The target was a glycoside hydrolase family 95-like protein from Cytophagales, or possibly one domain of it.

Target sequence: MLLQSQLSDVHLLAALPAAWRTGHVSGLVARGGFVVDMDWRDGKLTKARVLSRTGAPLRLRTNQPVQVKDVAATTTTSQVYDQTQYVTSFPTKAGKTYEIVAQ

Starting minibinder sequence: MSREELRRRQKEIMRSFFEFIMAEEGGYSVENYEYEGENSPRDFLRAIKEVYQRYRRRGLEELARAVRRYFEATKRLMREFGIPSDESLDQ

Structure prediction before any mutation:
Amino acid sequence: MLLQSQLSDVHLLAALPAAWRTGHVSGLVARGGFVVDMDWRDGKLTKARVLSRTGAPLRLRTNQPVQVKDVAATTTTSQVYDQTQYVTSFPTKAGKTYEIVAQ
Amino acid sequence: MSREELRRRQKEIMRSFFEFIMAEEGGYSVENYEYEGENSPRDFLRAIKEVYQRYRRRGLEELARAVRRYFEATKRLMREFGIPSDESLDQ
């Protein structure tokens, strides 16, 4: 079901308006045992950190391409309403923090 | 009223709006987190309007109505502190 797919994805900067120019958030808890920190500028993600508490596979959903530092990840695209979204998938290790950089 | 009180009350609305966005769009739990973002009341109105228009374009009327409440709360706050605003959601 479509809702199950979206519930399993960690969506970085979902729906953040561009007029909400620059900021930072830390300590957001996503389903699957992930803790997320994000930085944005001009309404766009610049970087994120994701702590994997459980070691579950991670599916990152973003409105722009991202790279995961030091990880070979698979990226696919999907269309949600009038937007192209990117899904970047990779396995994780429990207790490890991954650095995500926007392209 | 003081500038300090304006900033405090605006931050409360901004935090509530940020929590709404993160929960509805991202599915995040909003407990025990720290948020830092800066917007003047005018910039915040523009941000709210952008989200409102997006929900309207997508036919998400209940979400758009919820967003309108944040817009109106911010305009009320600006009026209390004598800050003019000509922003409108009806475009």

Every binding outcome here was computed from the interface of a predicted structure, and nothing was measured.

The first candidate carried Val51Tyr, in the binder's second helix, where valine rested against the target's Pro17. Predicted affinity stayed about the same, leaving the starting design as the incumbent. The tyrosine kept Pro17 and reached the target's Trp20 as well, but with other contacts coming and going, the larger ring brought no net benefit.

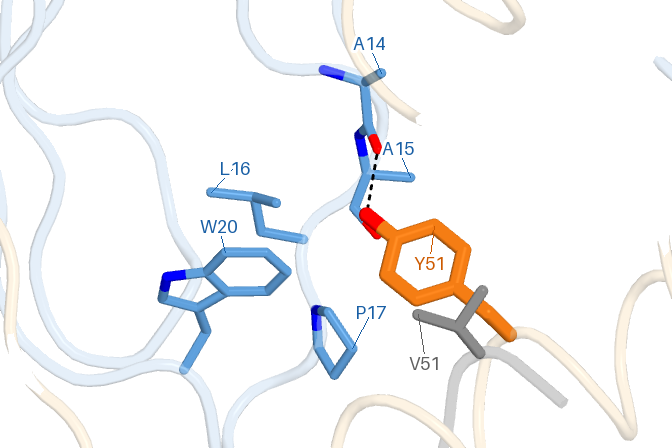
Val51Tyr, with the old side chain in gray, the new one in orange, and target residues including Pro17 and Trp20 in blue. These views use one predicted model apiece and draw its polar contacts as dashes; the discussion ignores those that don't recur across predictions.

Met22Tyr changed a first-helix methionine that touched the target's Leu28. Computed binding went down. The tyrosine met the target's Leu16 and Met38 instead, suggesting that a rigid, polar-tipped ring fitted this greasy patch less comfortably than flexible methionine.

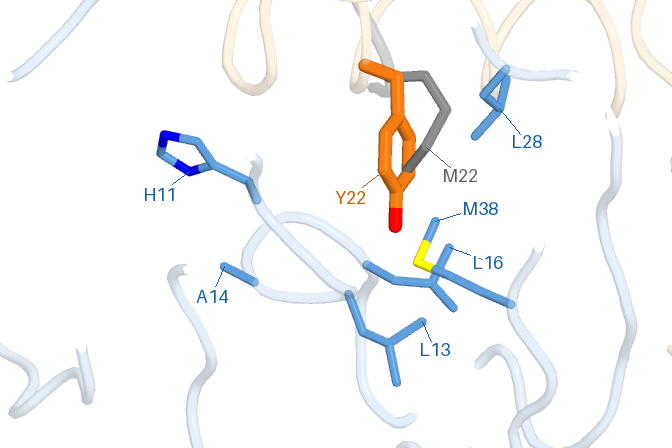
Met22Tyr among the target's Leu16, Leu28 and Met38.

Next came Gly37Pro, in the loop after the binder's strand, where glycine only grazed the target's Thr22 and Gly23. Predicted affinity rose, and this candidate became the incumbent. Proline made no consistent target contact in this model. Nearby, binder Tyr35 reached target Val25 and binder Asn39 hydrogen-bonded to the backbone of target Ala19, although binder Glu36 lost its backbone bond to target His24. Proline restricts a backbone that glycine leaves free, so it may have worked by shaping the loop.

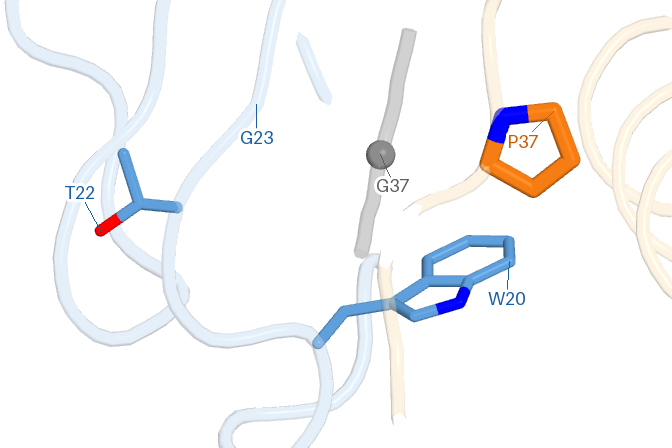
Gly37Pro near the target's Trp20, Thr22 and Gly23.

Gln10Met and Val30Phe arrived together. Gln10, in the first helix, had no lasting contact with the target, while the loop residue Val30 just brushed the target's Leu28. Computed binding went up, and both mutations were carried forward. Met10 remained out of contact, whereas Phe30 settled against Leu28. Better coverage of that leucine is a plausible explanation, though neither mutation was tested alone.

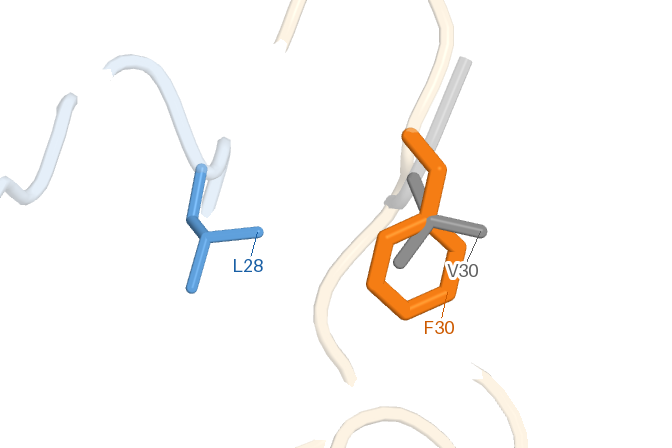
Val30Phe beside the target's Leu28.

Another pair combined Tyr35Phe in the strand with Asn39Asp in the following loop. Both original residues hydrogen-bonded to the target's Trp20; Asn39 also leaned on it, and Tyr35 touched the target's Val25 and Trp40. Predicted affinity hardly moved, so the pair was set aside. Phe35 lay against Trp20 and Val25, while Asp39 kept touching Trp20 and bonded to the target backbone at Arg21 and Thr22. The new interactions may simply have balanced those given up.

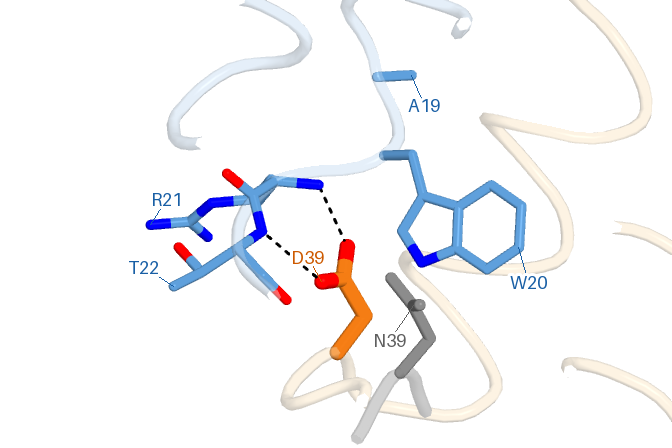
Asn39Asp with the target's Trp20, Arg21 and Thr22.

Tyr33Gln replaced a loop ring that covered the target's Val25, Gly27 and Leu28, and the accompanying Arg46Met removed a second-helix positive charge close to the target's Arg21. Together they were expected to reduce affinity. Gln33 retained only Gly27, and Met46 had no regular partner. Lost hydrophobic coverage probably outweighed any relief from charge repulsion, but the two effects were not separated.

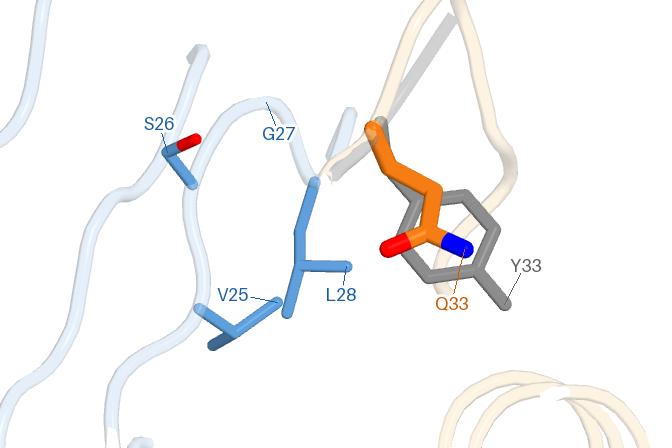
Tyr33Gln over the target's Val25, Gly27 and Leu28.

Tyr28Gln altered a binder loop residue that nestled against the target's Leu28, Ala30 and Val36 and hydrogen-bonded to the backbone of its His11. Predicted affinity fell sharply. Glutamine preserved the hydrogen bond but lost the hydrophobic contacts. The polar link alone was apparently not enough, and much of the tyrosine's value seems to have come from the space its ring filled.

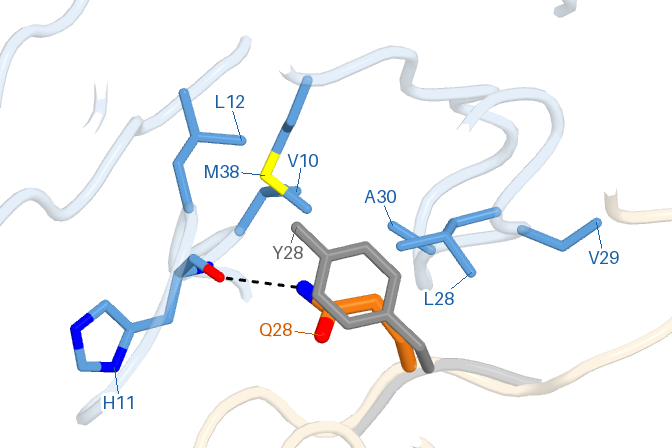
Tyr28Gln with the target's His11, Leu28 and Ala30.

One position along, Ser29Glu changed a residue whose backbone hydrogen-bonded to the backbone of the target's Val29. Computed binding was essentially unchanged, and serine stayed. Glutamate made the same bond, as one might expect of an interaction that uses no side-chain atoms.

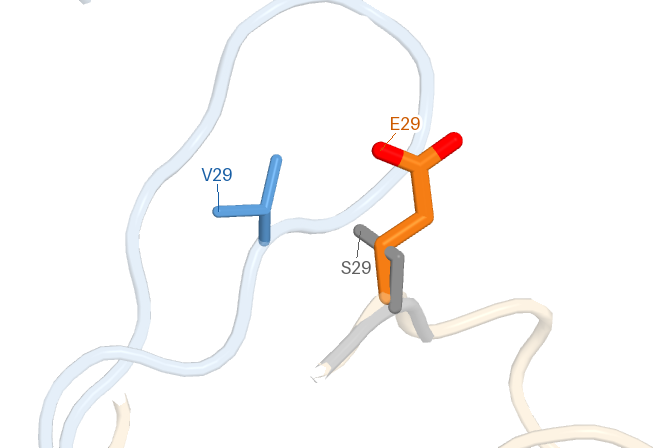
Ser29Glu opposite the target's Val29.

The next candidate joined Tyr28Met with Arg54Glu. Tyr28 contacted the target's His11, Leu28, Ala30 and Val36, while Arg54, on the second helix, touched the target's Ala15 and bonded to its backbone. This combination was expected to hurt. Methionine held on to Leu28 and Ala30 but lost Val36 and the His11 bond, and Glu54 made no stable contact. Either loss could account for the result.

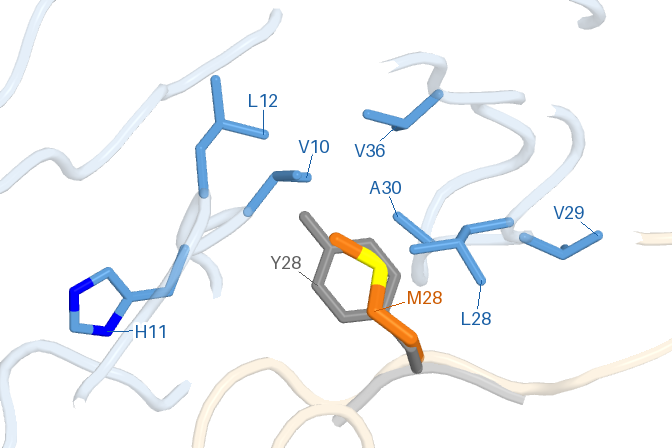
Tyr28Met amid the target's His11, Leu28, Ala30 and Val36.

Val51Glu put a charge where the second helix met the target's Pro17. Predicted affinity held roughly level, and the incumbent stood. Glutamate only skimmed the target's Ala15 and Pro17, and binder Arg54 lost its bond to Ala15. With valine, tyrosine and glutamate all faring alike, position 51 appeared to be tolerant.

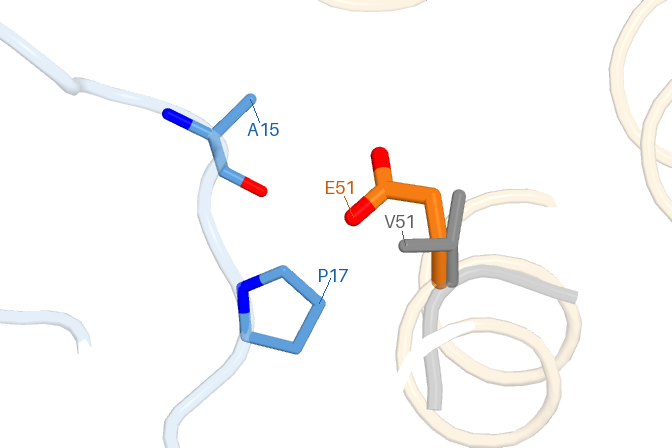
Val51Glu near the target's Ala15 and Pro17.

Met14Trp and Glu50Tyr changed the first and second helices, respectively. Met14 made glancing contact with the target's Trp20, while Glu50 lay along its Pro17 and Ala18 and hydrogen-bonded to the backbone of Ala18 and Ala19. Computed binding went down. Trp14 found no steady partner, Tyr50 kept only Pro17, and binder Asn39 came away from Trp20. A carboxylate is well suited to exposed backbone NH groups, so its removal is a likely cause, though Trp14 may share the blame.

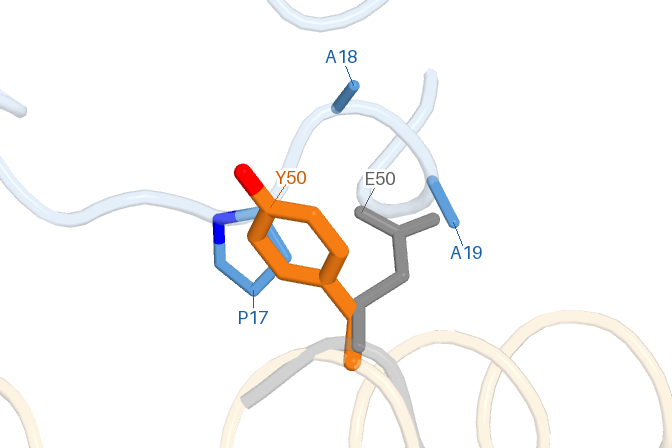
Glu50Tyr alongside the target's Pro17, Ala18 and Ala19.

Tyr35Phe then returned, this time with Asn39Val, again replacing the strand and loop residues that hydrogen-bonded to the target's Trp20. The pair was expected to enhance affinity and became part of the incumbent. Phe35 pressed against the target's Trp20 and Val25, and Val39 against Trp20. Binder Met14 also joined that tryptophan, while binder Phe18 gained the target's Leu13 and Leu28. This surface seemed to favor a close nonpolar cover, even at the price of hydrogen bonds.

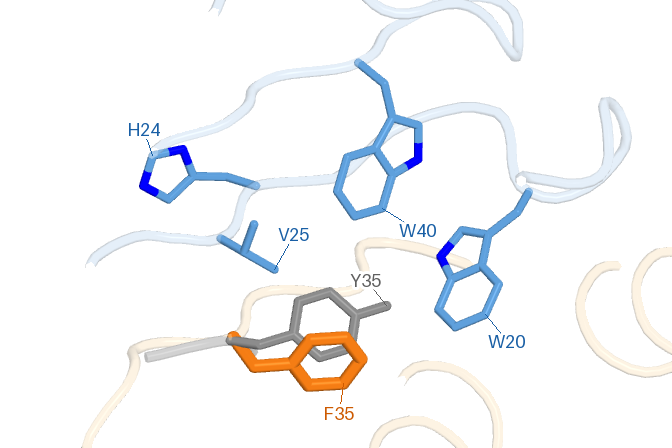
Tyr35Phe with the target's Trp20, Val25 and Trp40.

Glu25Gln was tried with Val51Leu. Glu25, on the first helix, touched the target's His11 and Ala15 and bonded to the Ala15 backbone, and Val51 still sat on the target's Pro17. There was no real change in predicted affinity, and neither mutation was kept. Gln25 hydrogen-bonded to His11, and Leu51 made only faint contact, while binder Ile21 picked up Ala15 and Pro17, perhaps compensating.

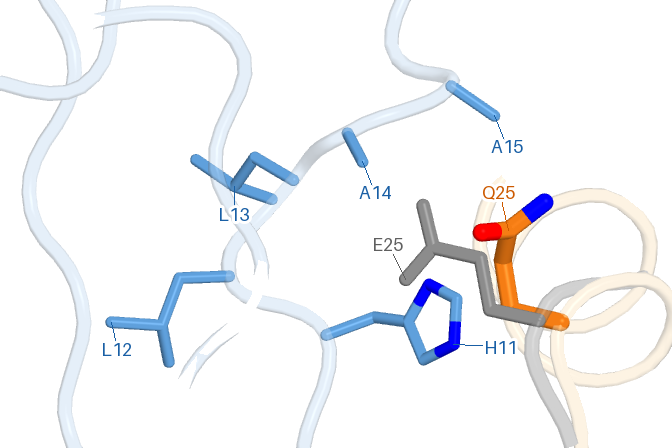
Glu25Gln beside the target's His11 and Ala15.

Glu36Gln and Arg58Tyr followed. In the strand, Glu36 was by now paired again with the backbone of the target's His24. In the second helix, Arg58 leaned on the target's Tyr81 and formed a salt bridge with its Asp82. Predicted affinity fell. Gln36 kept the backbone pairing, and Tyr58 still touched Tyr81 but offered Asp82 a hydrogen bond in place of an opposite charge. That trade may have been costly, although the first helix also lost contacts with the target's His11 and Leu13, and neither mutation was isolated.

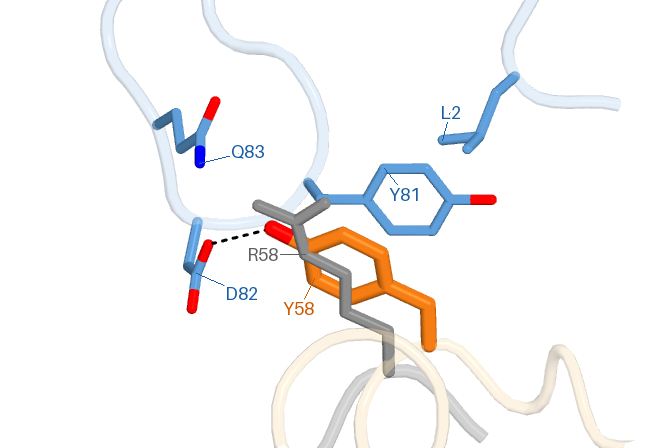
Arg58Tyr next to the target's Tyr81 and Asp82.

Val39Asn restored the original loop residue where valine lay on the target's Trp20, and Val67Thr changed a third-helix position with no regular target contact. Computed binding stayed about level, so the incumbent remained. Asn39 still touched Trp20 and bonded to the backbone of the target's Arg21, while Thr67 stayed off the interface. Val39 therefore looked dispensable, hinting that Phe35 mattered more in the earlier gain, although it had brought no improvement alongside Asp39.

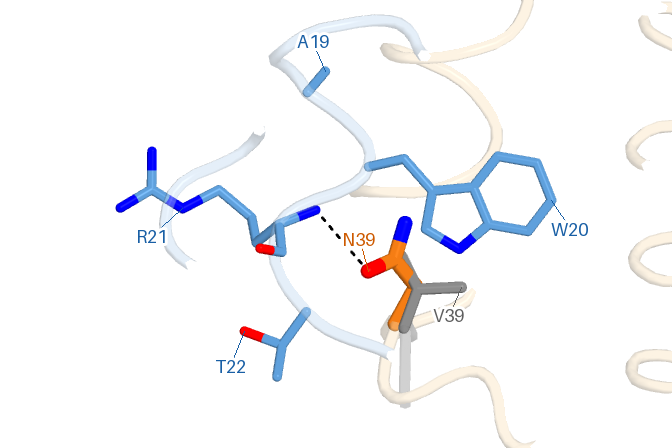
Val39Asn by the target's Trp20 and Arg21.

The same Val39Asn mutation was then paired with Pro37Gly. In the incumbent, both Pro37 and Val39 rested on the target's Trp20. This double reversion was expected to hurt. Asn39 maintained its contact, but Gly37 barely reached the target's Trp20, Thr22 and Gly23. Since asparagine had just been tolerated, and Gly37Pro had helped on its own, the missing proline was the likely cause, through a looser loop or poorer coverage of the tryptophan.

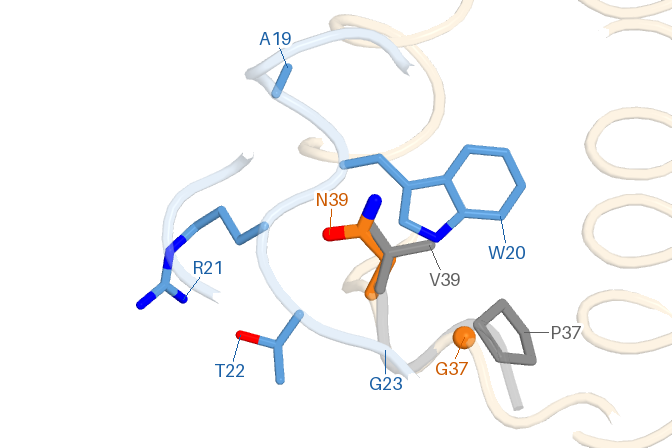
Val39Asn and Pro37Gly around the target's Trp20, Thr22 and Gly23.

Glu25Phe and Tyr28Ile changed nearby helix and loop positions. Glu25 contacted the target's His11 and Ala15, and Tyr28 linked the His11 backbone to the target's Leu28, Ala30 and Val36. Computed binding went down steeply. Phe25 lay on the target's Ala14 and Ala15, but Ile28 scarcely met its Val29 and Ala30. Short, branched isoleucine probably could not reach where tyrosine had, in line with the other replacements at position 28, though a contribution from Phe25 cannot be excluded.

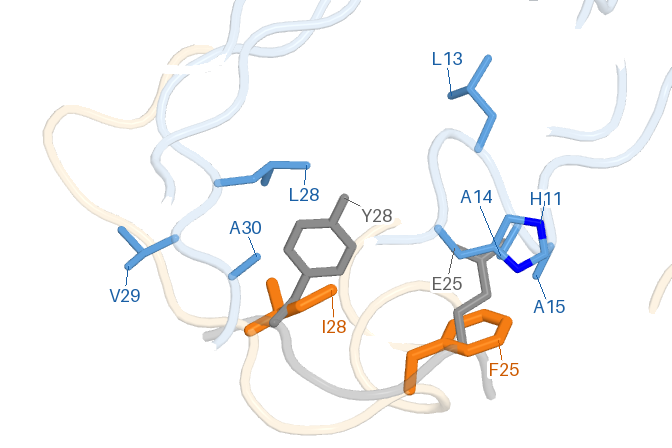
Tyr28Ile and Glu25Phe with the target's His11, Ala15, Leu28 and Ala30.

Glu38Leu swapped a loop residue that touched the target's Thr22. Predicted affinity fell. Leucine kept that contact, added the target's Gly23 and formed a backbone hydrogen bond with Thr22, so its own contacts do not explain the result. The first helix lost touch with the target's His11 and Leu13, which may reflect a shift in how the binder sat.

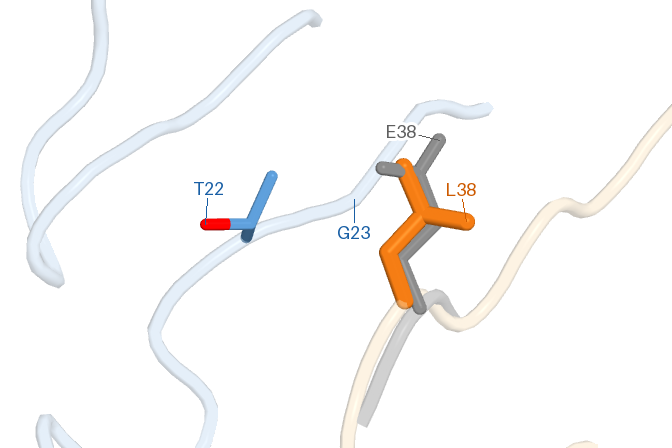
Glu38Leu against the target's Thr22 and Gly23.

Glu25Trp placed a large ring where the first-helix glutamate met the target's His11 and Ala15. It was expected neither to help nor to hurt, and was not adopted. Tryptophan kept both neighbors and reached the target's Val80, but gave up the bond to the Ala15 backbone. The position seemed to have room for bulk without rewarding it.

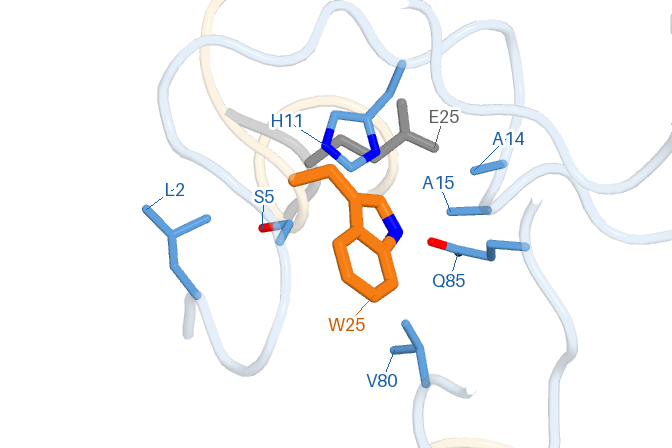
Glu25Trp among the target's His11, Ala15 and Val80.

The best design overall was thus the incumbent carrying Gln10Met, Val30Phe, Tyr35Phe, Gly37Pro and Asn39Val. Its computed binding was far above that of the starting design, and its interface was predicted with confidence.

Final sequence: MSREELRRRMKEIMRSFFEFIMAEEGGYSFENYEFEPEVSPRDFLRAIKEVYQRYRRRGLEELARAVRRYFEATKRLMREFGIPSDESLDQ

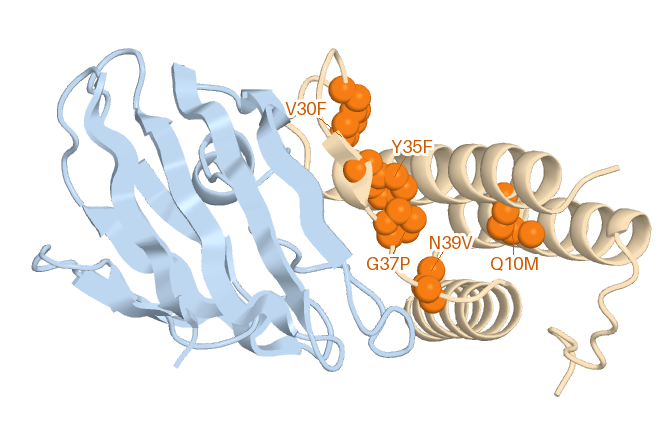
The final complex, with the target in pale blue, the binder in pale orange and the side chains that differ from the start as orange spheres.

The predictions favored a binder that covered two hydrophobic areas of this target. Around the target's Leu28, Ala30 and Val36, they preferred tyrosine at binder position 28, supplying both a ring and a hydrogen bond to the target's His11 backbone, with binder Phe30 and Tyr33 alongside. Around the target's Trp20 and Val25, they preferred a nonpolar cluster that included binder Phe17, Phe18 and Phe35, with proline at position 37. Backbone hydrogen bonds from binder positions 29, 34 and 36 ran along the target's strand.

The favored designs also kept binder Glu50 at the target's Ala18 and Ala19 backbone, Arg54 at its Ala15, and Arg58 at its Asp82, although each was tested only in a double mutation. Binder positions 25, 29, 39 and 51 accepted some variety. The changes to avoid, according to the predictions, were replacing Tyr28 above all, returning position 37 to glycine, introducing tyrosine at 22 or leucine at 38, and probably removing the ring at 33.